# Side-chain changes in a minibinder against PqqD

The target is the pyrroloquinoline quinone biosynthesis peptide chaperone PqqD from Roseobacteraceae.

Target sequence: MSADGQPQRLIVTGDMALALPRHVQLRYNKPREMWLLLAPERVLTPDPIAVVVLEKCDGAKSLHDIAVELSETYAAPVERIEADVIDMMQDLADKGFLTRTEAP

Starting binder sequence: SIFERFTVNSSEEEFRRASEQFFREINQAIRELERELEETGSEEAEFERKFLLYVRDNGEEALKKGDKRKLVKVFKVFDLYQ

All structures and binding outcomes here are computed predictions, not laboratory measurements.

## Val74 to Thr

Changing Val74 to Thr, in the binder's third helix, greatly raises predicted affinity. Valine only grazes Pro40 and Glu41 in a target loop, and threonine does the same. A hydroxyl replaces a methyl group with little change in shape, and the contacts do not explain so large a gain. This candidate becomes the incumbent, the best design so far and the basis for further changes.

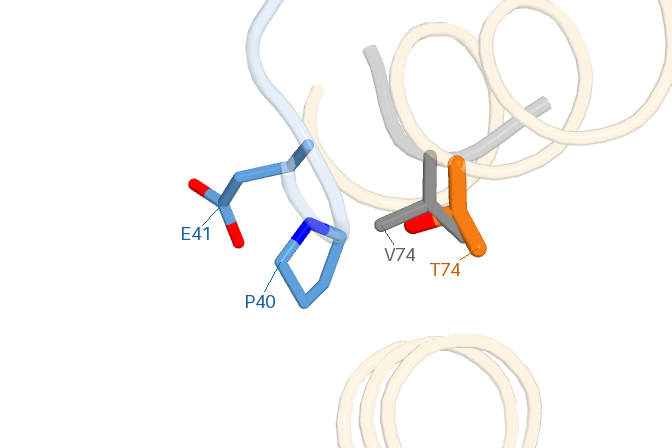
Val74 to Thr, with the old side chain in gray, the new one in orange, and target residues Pro40 and Glu41 in blue. Throughout, dashed lines are the polar contacts of just the one model drawn; the text goes by what most predictions agree on, which may be fewer bonds.

## Leu80 to Val

Leu80 to Val, when placed in the incumbent, shifts predicted binding sharply for the worse. From the third helix, leucine rests against the target's Arg32, Leu36, Leu38 and Val43 and forms a backbone hydrogen bond with its Asn29. The valine candidate has no reliable modelled position on the target. Its shorter side chain probably cannot fill this largely hydrophobic patch, and Leu80 stays.

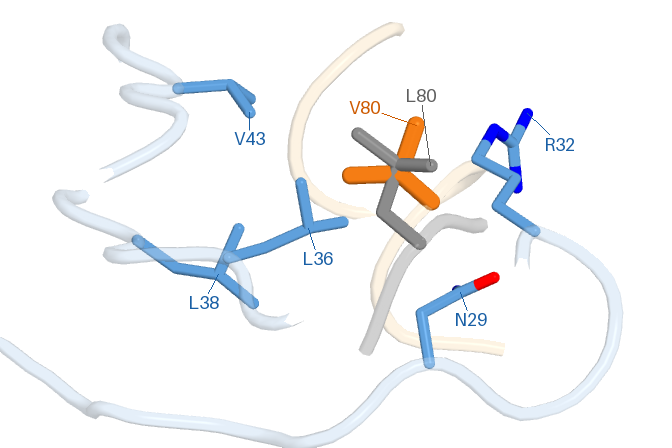
Leu80 to Val, with target residues Asn29, Arg32, Leu36, Leu38 and Val43.

## Lys73 to Arg

Change Lys73 to Arg and the result is a steep decline in predicted binding. The lysine, in the third helix, lies against the target's Glu41. Arginine keeps that contact and adds a salt bridge to the same glutamate, so the contacts give no reason for the loss. An extra ion pair in a model does not guarantee a better candidate, and Lys73 is retained.

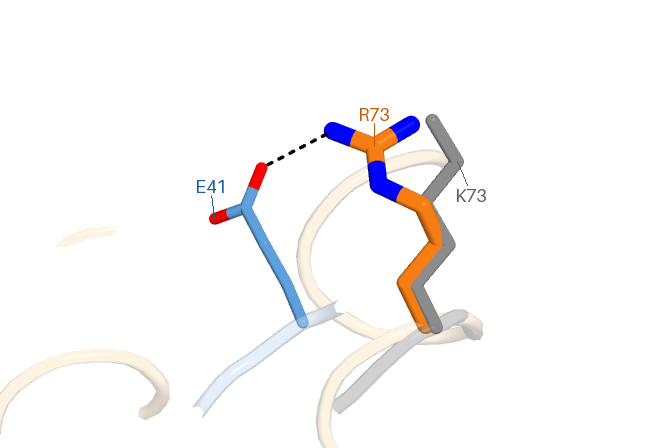
Lys73 to Arg beside target residue Glu41.

## Glu48 to His

Predicted binding after changing Glu48 to His is much weaker. In the incumbent, this second-helix glutamate forms a salt bridge with Arg27 on a target strand, whereas the histidine candidate cannot be placed with confidence. Histidine is mostly uncharged at neutral pH, so the loss of charge pairing is a likely cause. The binder keeps Glu48.

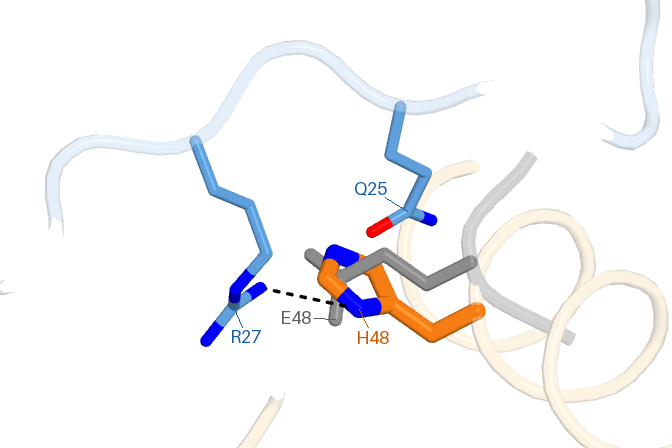
Glu48 to His, with target residues Gln25 and Arg27.

## Leu80 to Tyr

Taken alone, the Leu80 to Tyr candidate is expected to bind far less tightly than the incumbent. No trustworthy bound arrangement emerges, so its contacts are unknown. A rigid ring with a polar tip may be too bulky for the space that leucine occupies against the target's Leu36, Leu38 and Val43. The change is set aside.

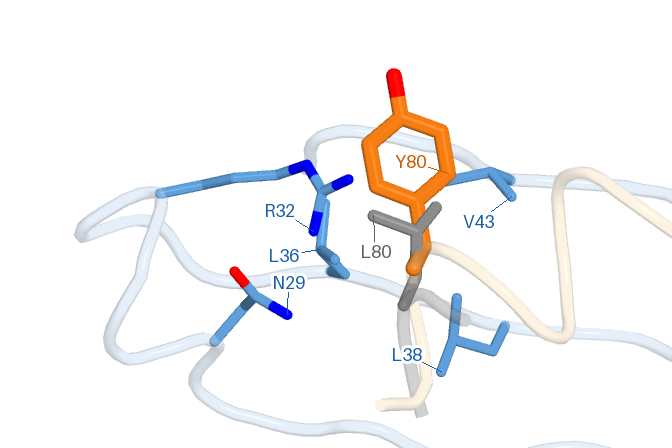
Leu80 to Tyr among target residues Asn29, Arg32, Leu36, Leu38 and Val43.

## Leu80 to Ile

The predicted outcome of Leu80 to Ile is a less stable complex. Isoleucine still meets the target's Arg32, Leu38 and Val43, but loses the contact with Leu36 and the backbone hydrogen bond to Asn29. Because the two side chains are isomers, the difference points to shape: branching next to the backbone seems to suit this patch less well. Leucine remains.

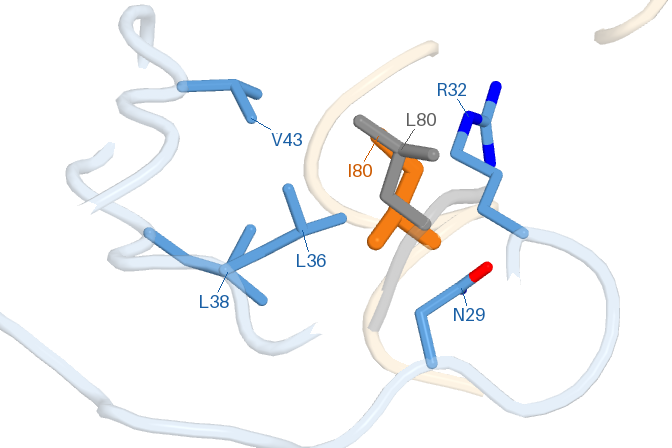
Leu80 to Ile, shown with the target's Asn29, Arg32, Leu36, Leu38 and Val43.

## Tyr81 to Phe

Changing Tyr81 to Phe, near the end of the third helix, raises predicted affinity. Tyrosine lies against the target's Arg27 and makes a backbone hydrogen bond to it. Phenylalanine preserves both interactions and also reaches the target's Gln25 and Leu38, while binder Lys50 gains contact with target Arg22. Removing the hydroxyl plausibly lets the ring settle closer to the target strands. This candidate, carrying Thr74 and Phe81, becomes the incumbent.

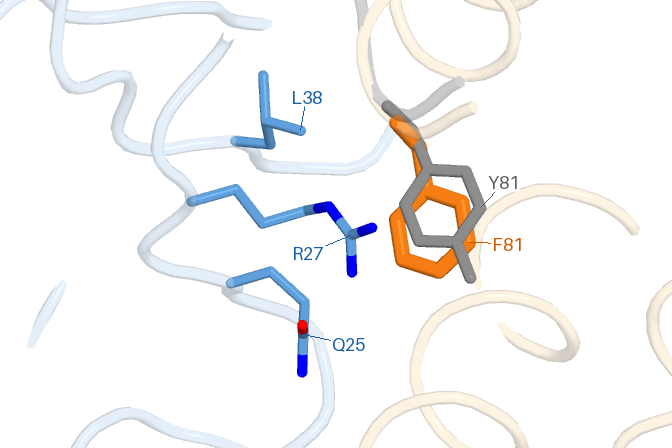
Tyr81 to Phe, with target residues Gln25, Arg27 and Leu38.

## Lys73 to Asp

Lys73 to Asp, when placed in the incumbent, leaves predicted binding about where it was. Aspartate touches the target's Glu41 as lysine does, and binder Val77 picks up a contact with target Arg42. Reversing the charge beside a glutamate has little effect, which suggests that position 73 does not depend on electrostatic attraction. With no clear gain, the incumbent keeps lysine.

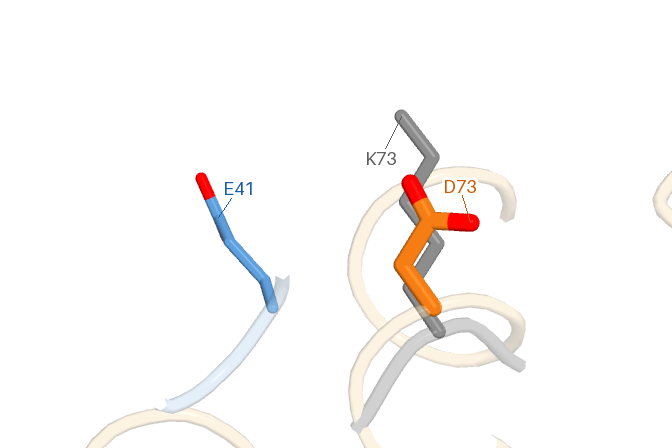
Lys73 to Asp next to the target's Glu41.

## Phe47 to Arg

Change Phe47 to Arg and what follows is an improvement in predicted binding. In the incumbent, this second-helix phenylalanine leans on the target's Arg22, whereas the new arginine merely brushes its Gln25. The contacts do not account for the gain, although they suggest that the ring is dispensable. Arg47 joins Thr74 and Phe81 in the new incumbent.

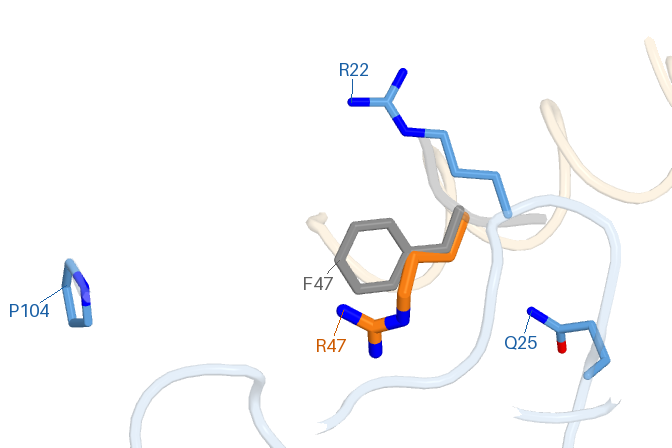
Phe47 to Arg, with target residues Arg22, Gln25 and Pro104.

## Tyr54 to Leu

Modelled binding after changing Tyr54 to Leu is weaker. From the second helix, tyrosine covers Arg22 and His23 in a target loop, but leucine reaches only His23. Elsewhere, binder Phe81 loses touch with target Gln25, and binder Asn58 gains a hydrogen bond to target Glu41. The broad ring probably spans the loop better than a compact aliphatic group, and Tyr54 stays.

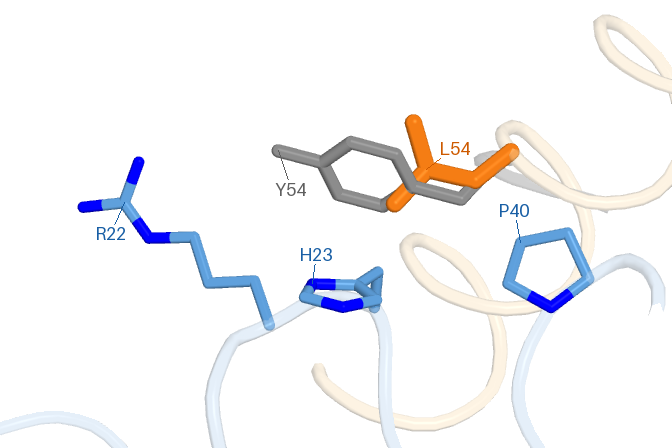
Tyr54 to Leu, with target residues Arg22, His23 and Pro40.

## Glu48 to Tyr

On its own, Glu48 to Tyr is predicted to make the binder hold the target less tightly. The salt bridge to target Arg27 gives way to a hydrogen bond, and the tyrosine lies against target Gln25. Binder Phe81 loses its own contact with Gln25, while binder Asn58 gains a hydrogen bond to target Glu41. Together with the histidine result, this suggests that a neutral polar group is an incomplete substitute for the negative charge. Glu48 is kept.

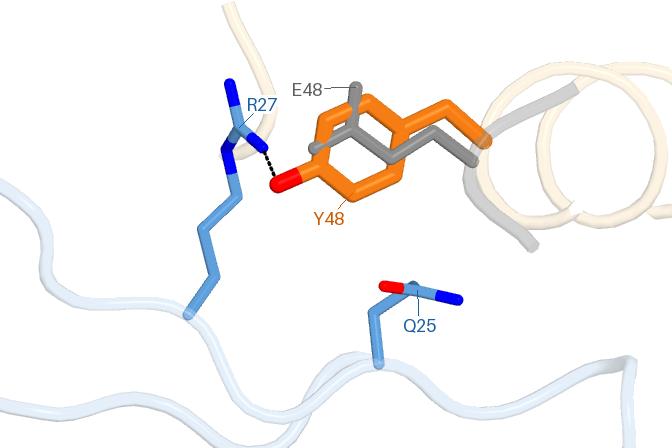
Glu48 to Tyr beside the target's Gln25 and Arg27.

## Thr74 to Ile

The computed outcome of Thr74 to Ile is a complex of about the same stability. Where threonine skims the target's Pro40 and Glu41, isoleucine makes fuller contact with Glu41, and binder Lys70 forms a salt bridge with that glutamate. A hydroxyl therefore appears not to be essential at position 74. The added contacts bring no clear advantage, so threonine stays.

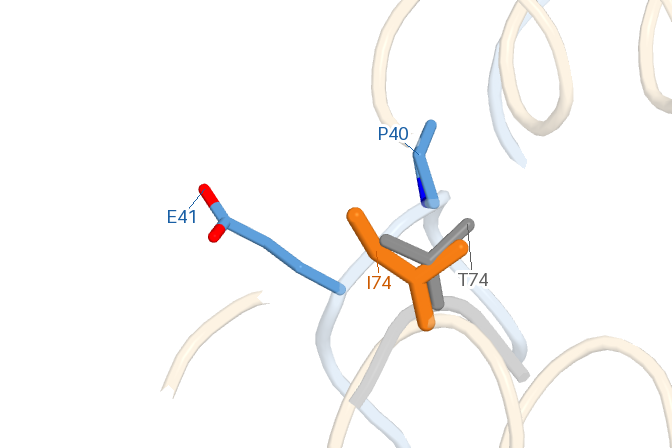
Thr74 to Ile, with target residues Pro40 and Glu41.

## Thr74 to Phe

Changing Thr74 to Phe greatly lowers predicted affinity. The ring presses against the target's Pro40 and Glu41, which threonine hardly reaches, and neighboring contacts rearrange. Binder Tyr54 gains contact with Pro40, but binder Asn58 loses it, and binder Val77 parts from Glu41. The extra bulk may disturb how both helices sit around this target loop. The change is not kept.

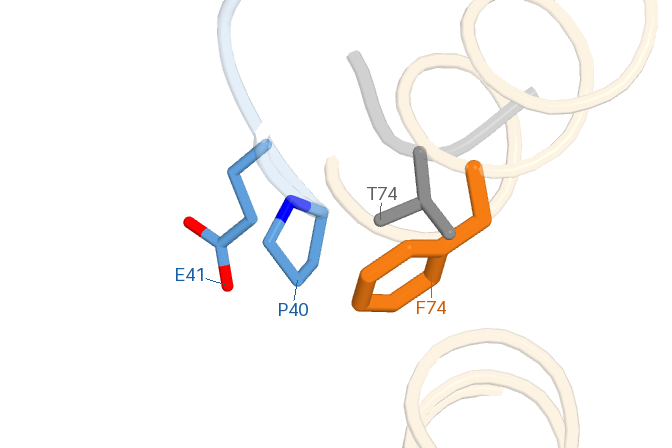
Thr74 to Phe beside the target's Pro40 and Glu41.

## Phe51 to Leu

Placed in the incumbent, Phe51 to Leu causes a large unfavorable shift in predicted binding. This second-helix phenylalanine sits against the target's His23, Val24, Gln25, Leu38 and Ala39, bridging separate stretches of its chain. With leucine, the binder's placement becomes uncertain. The site seems to need the broad, flat ring as well as its hydrophobicity, and Phe51 remains.

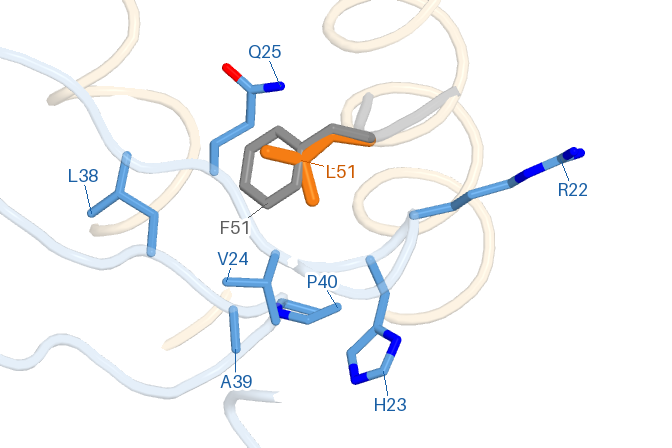
Phe51 to Leu, overlaid on the incumbent's pose, with target residues Arg22, His23, Val24, Gln25, Leu38, Ala39 and Pro40.

## Thr74 to Ala

Change Thr74 to Ala and the result is a large decline in predicted binding. Alanine retains a glancing contact with the target's Pro40 but no longer reaches its Glu41. It may be too small to support the interface here, though so faint a lost contact hardly explains the size of the drop. The incumbent stands.

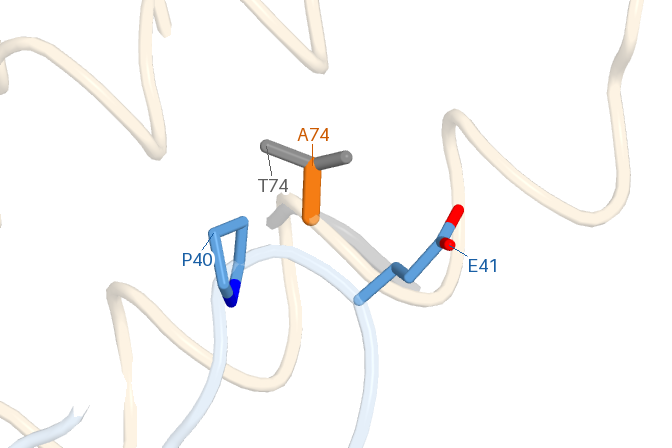
Thr74 to Ala, shown with target residues Pro40 and Glu41.

## Thr74 to Trp

Predicted binding after changing Thr74 to Trp is far weaker. The modelled complex is too uncertain for its contacts to be compared with threonine's light touch on the target's Pro40 and Glu41. As with phenylalanine, a reasonable inference is that a large ring crowds this loop. Thr74 is retained.

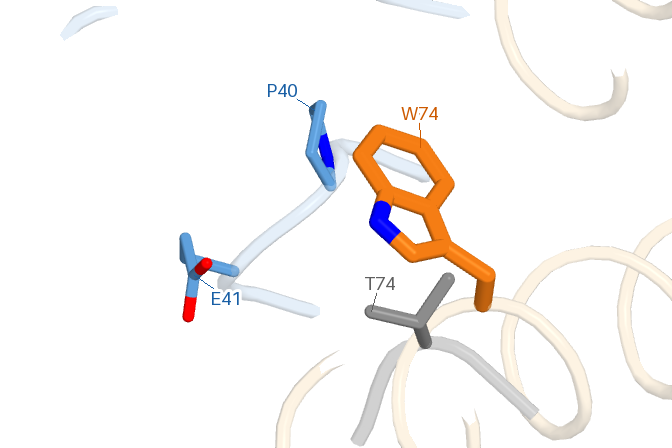
Thr74 to Trp, with the target's Pro40 and Glu41.

## Asn58 to Lys

Taken alone, the Asn58 to Lys candidate is expected to bind less tightly than the incumbent. Both side chains reach from the second helix to the target's Pro40, so the contacts leave the loss unexplained. Lysine gains no salt bridge with the target's neighboring Glu41, and the binder keeps Asn58.

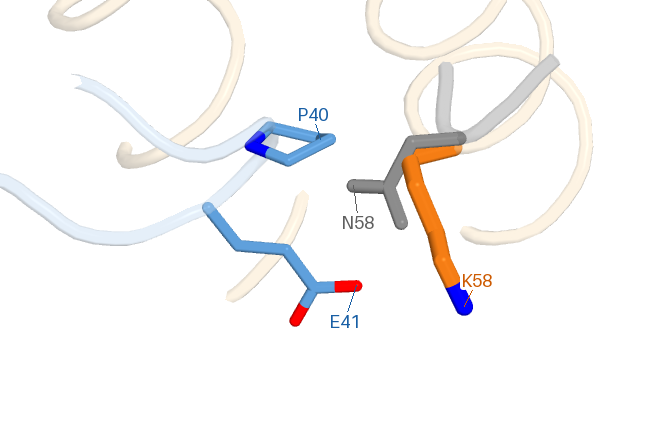
Asn58 to Lys, with target residues Pro40 and Glu41.

## Leu80 to Asp

The predicted outcome of Leu80 to Asp is a strongly destabilized complex. Aspartate keeps the backbone hydrogen bond to target Asn29 and the contact with Leu36, and forms a salt bridge with Arg32, but it gives up the target's Leu38 and Val43. Binder Asn58 also gains a hydrogen bond to target Glu41, and binder Val77 a contact with target Arg42. These additions apparently cannot repay the cost of losing hydrophobic packing and placing a charge beside a nonpolar patch. Leu80 stays.

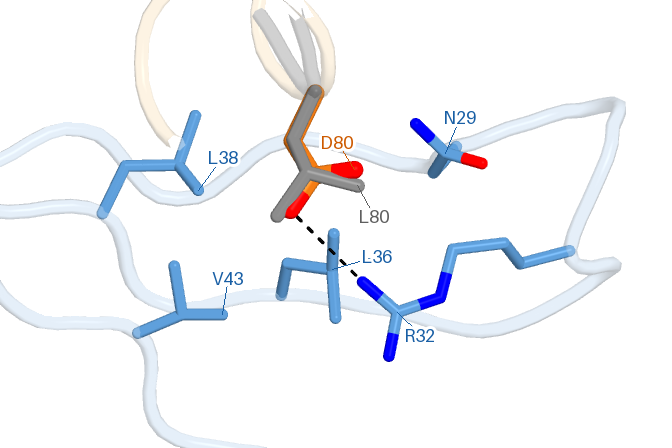
Leu80 to Asp, with target residues Asn29, Arg32, Leu36, Leu38 and Val43.

## Phe47 to Arg, Val74 to Thr and Tyr81 to Phe together

The highest-ranked design in the series carries these three changes and is predicted to bind far better than the starting binder.

Final binder sequence: SIFERFTVNSSEEEFRRASEQFFREINQAIRELERELEETGSEEAERERKFLLYVRDNGEEALKKGDKRKLVKTFKVFDLFQ

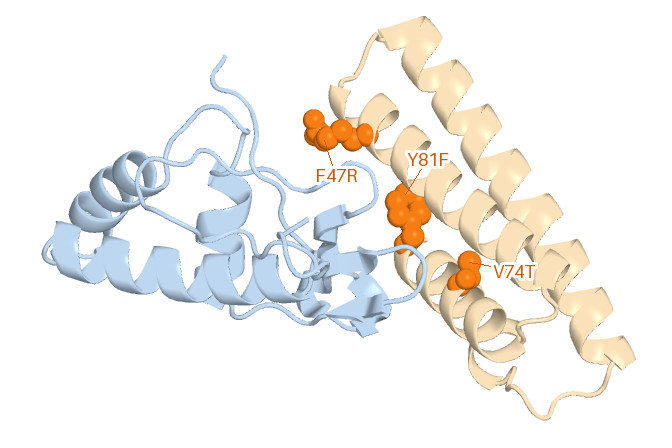
The final complex, with the target in pale blue, the binder in pale orange, and the changed side chains Arg47, Thr74 and Phe81 as orange spheres.

## What the predictions favor against PqqD

The predictions favor a binder that covers the target's strands with well-fitted hydrophobic side chains. Binder Phe51, Leu80 and Phe81 all meet target Leu38 and its surroundings. Position 51 favors the aromatic ring over leucine, and position 81 favors phenylalanine over tyrosine. Position 80 calls for leucine in particular, since shorter, aromatic, acidic and differently branched replacements all fare worse.

Around this core, the preferred binder has a negative charge at position 48 to pair with target Arg27, and a tyrosine at 54 to span target Arg22 and His23. Arginine outranks phenylalanine at 47 despite making little contact. Binder Val55, Lys70 and Val77 lie against the target's Pro40 and Glu41 loop, but their preferences are untested.

Beside that loop, binder position 74 favors threonine or isoleucine. Alanine and large rings are best avoided, and valine's poor showing warns that size and branching are not the whole explanation. Trying to pair a positive charge with target Glu41 finds no support either: lysine at 58 and arginine at 73 both weaken predicted binding, while aspartate at 73 is tolerated.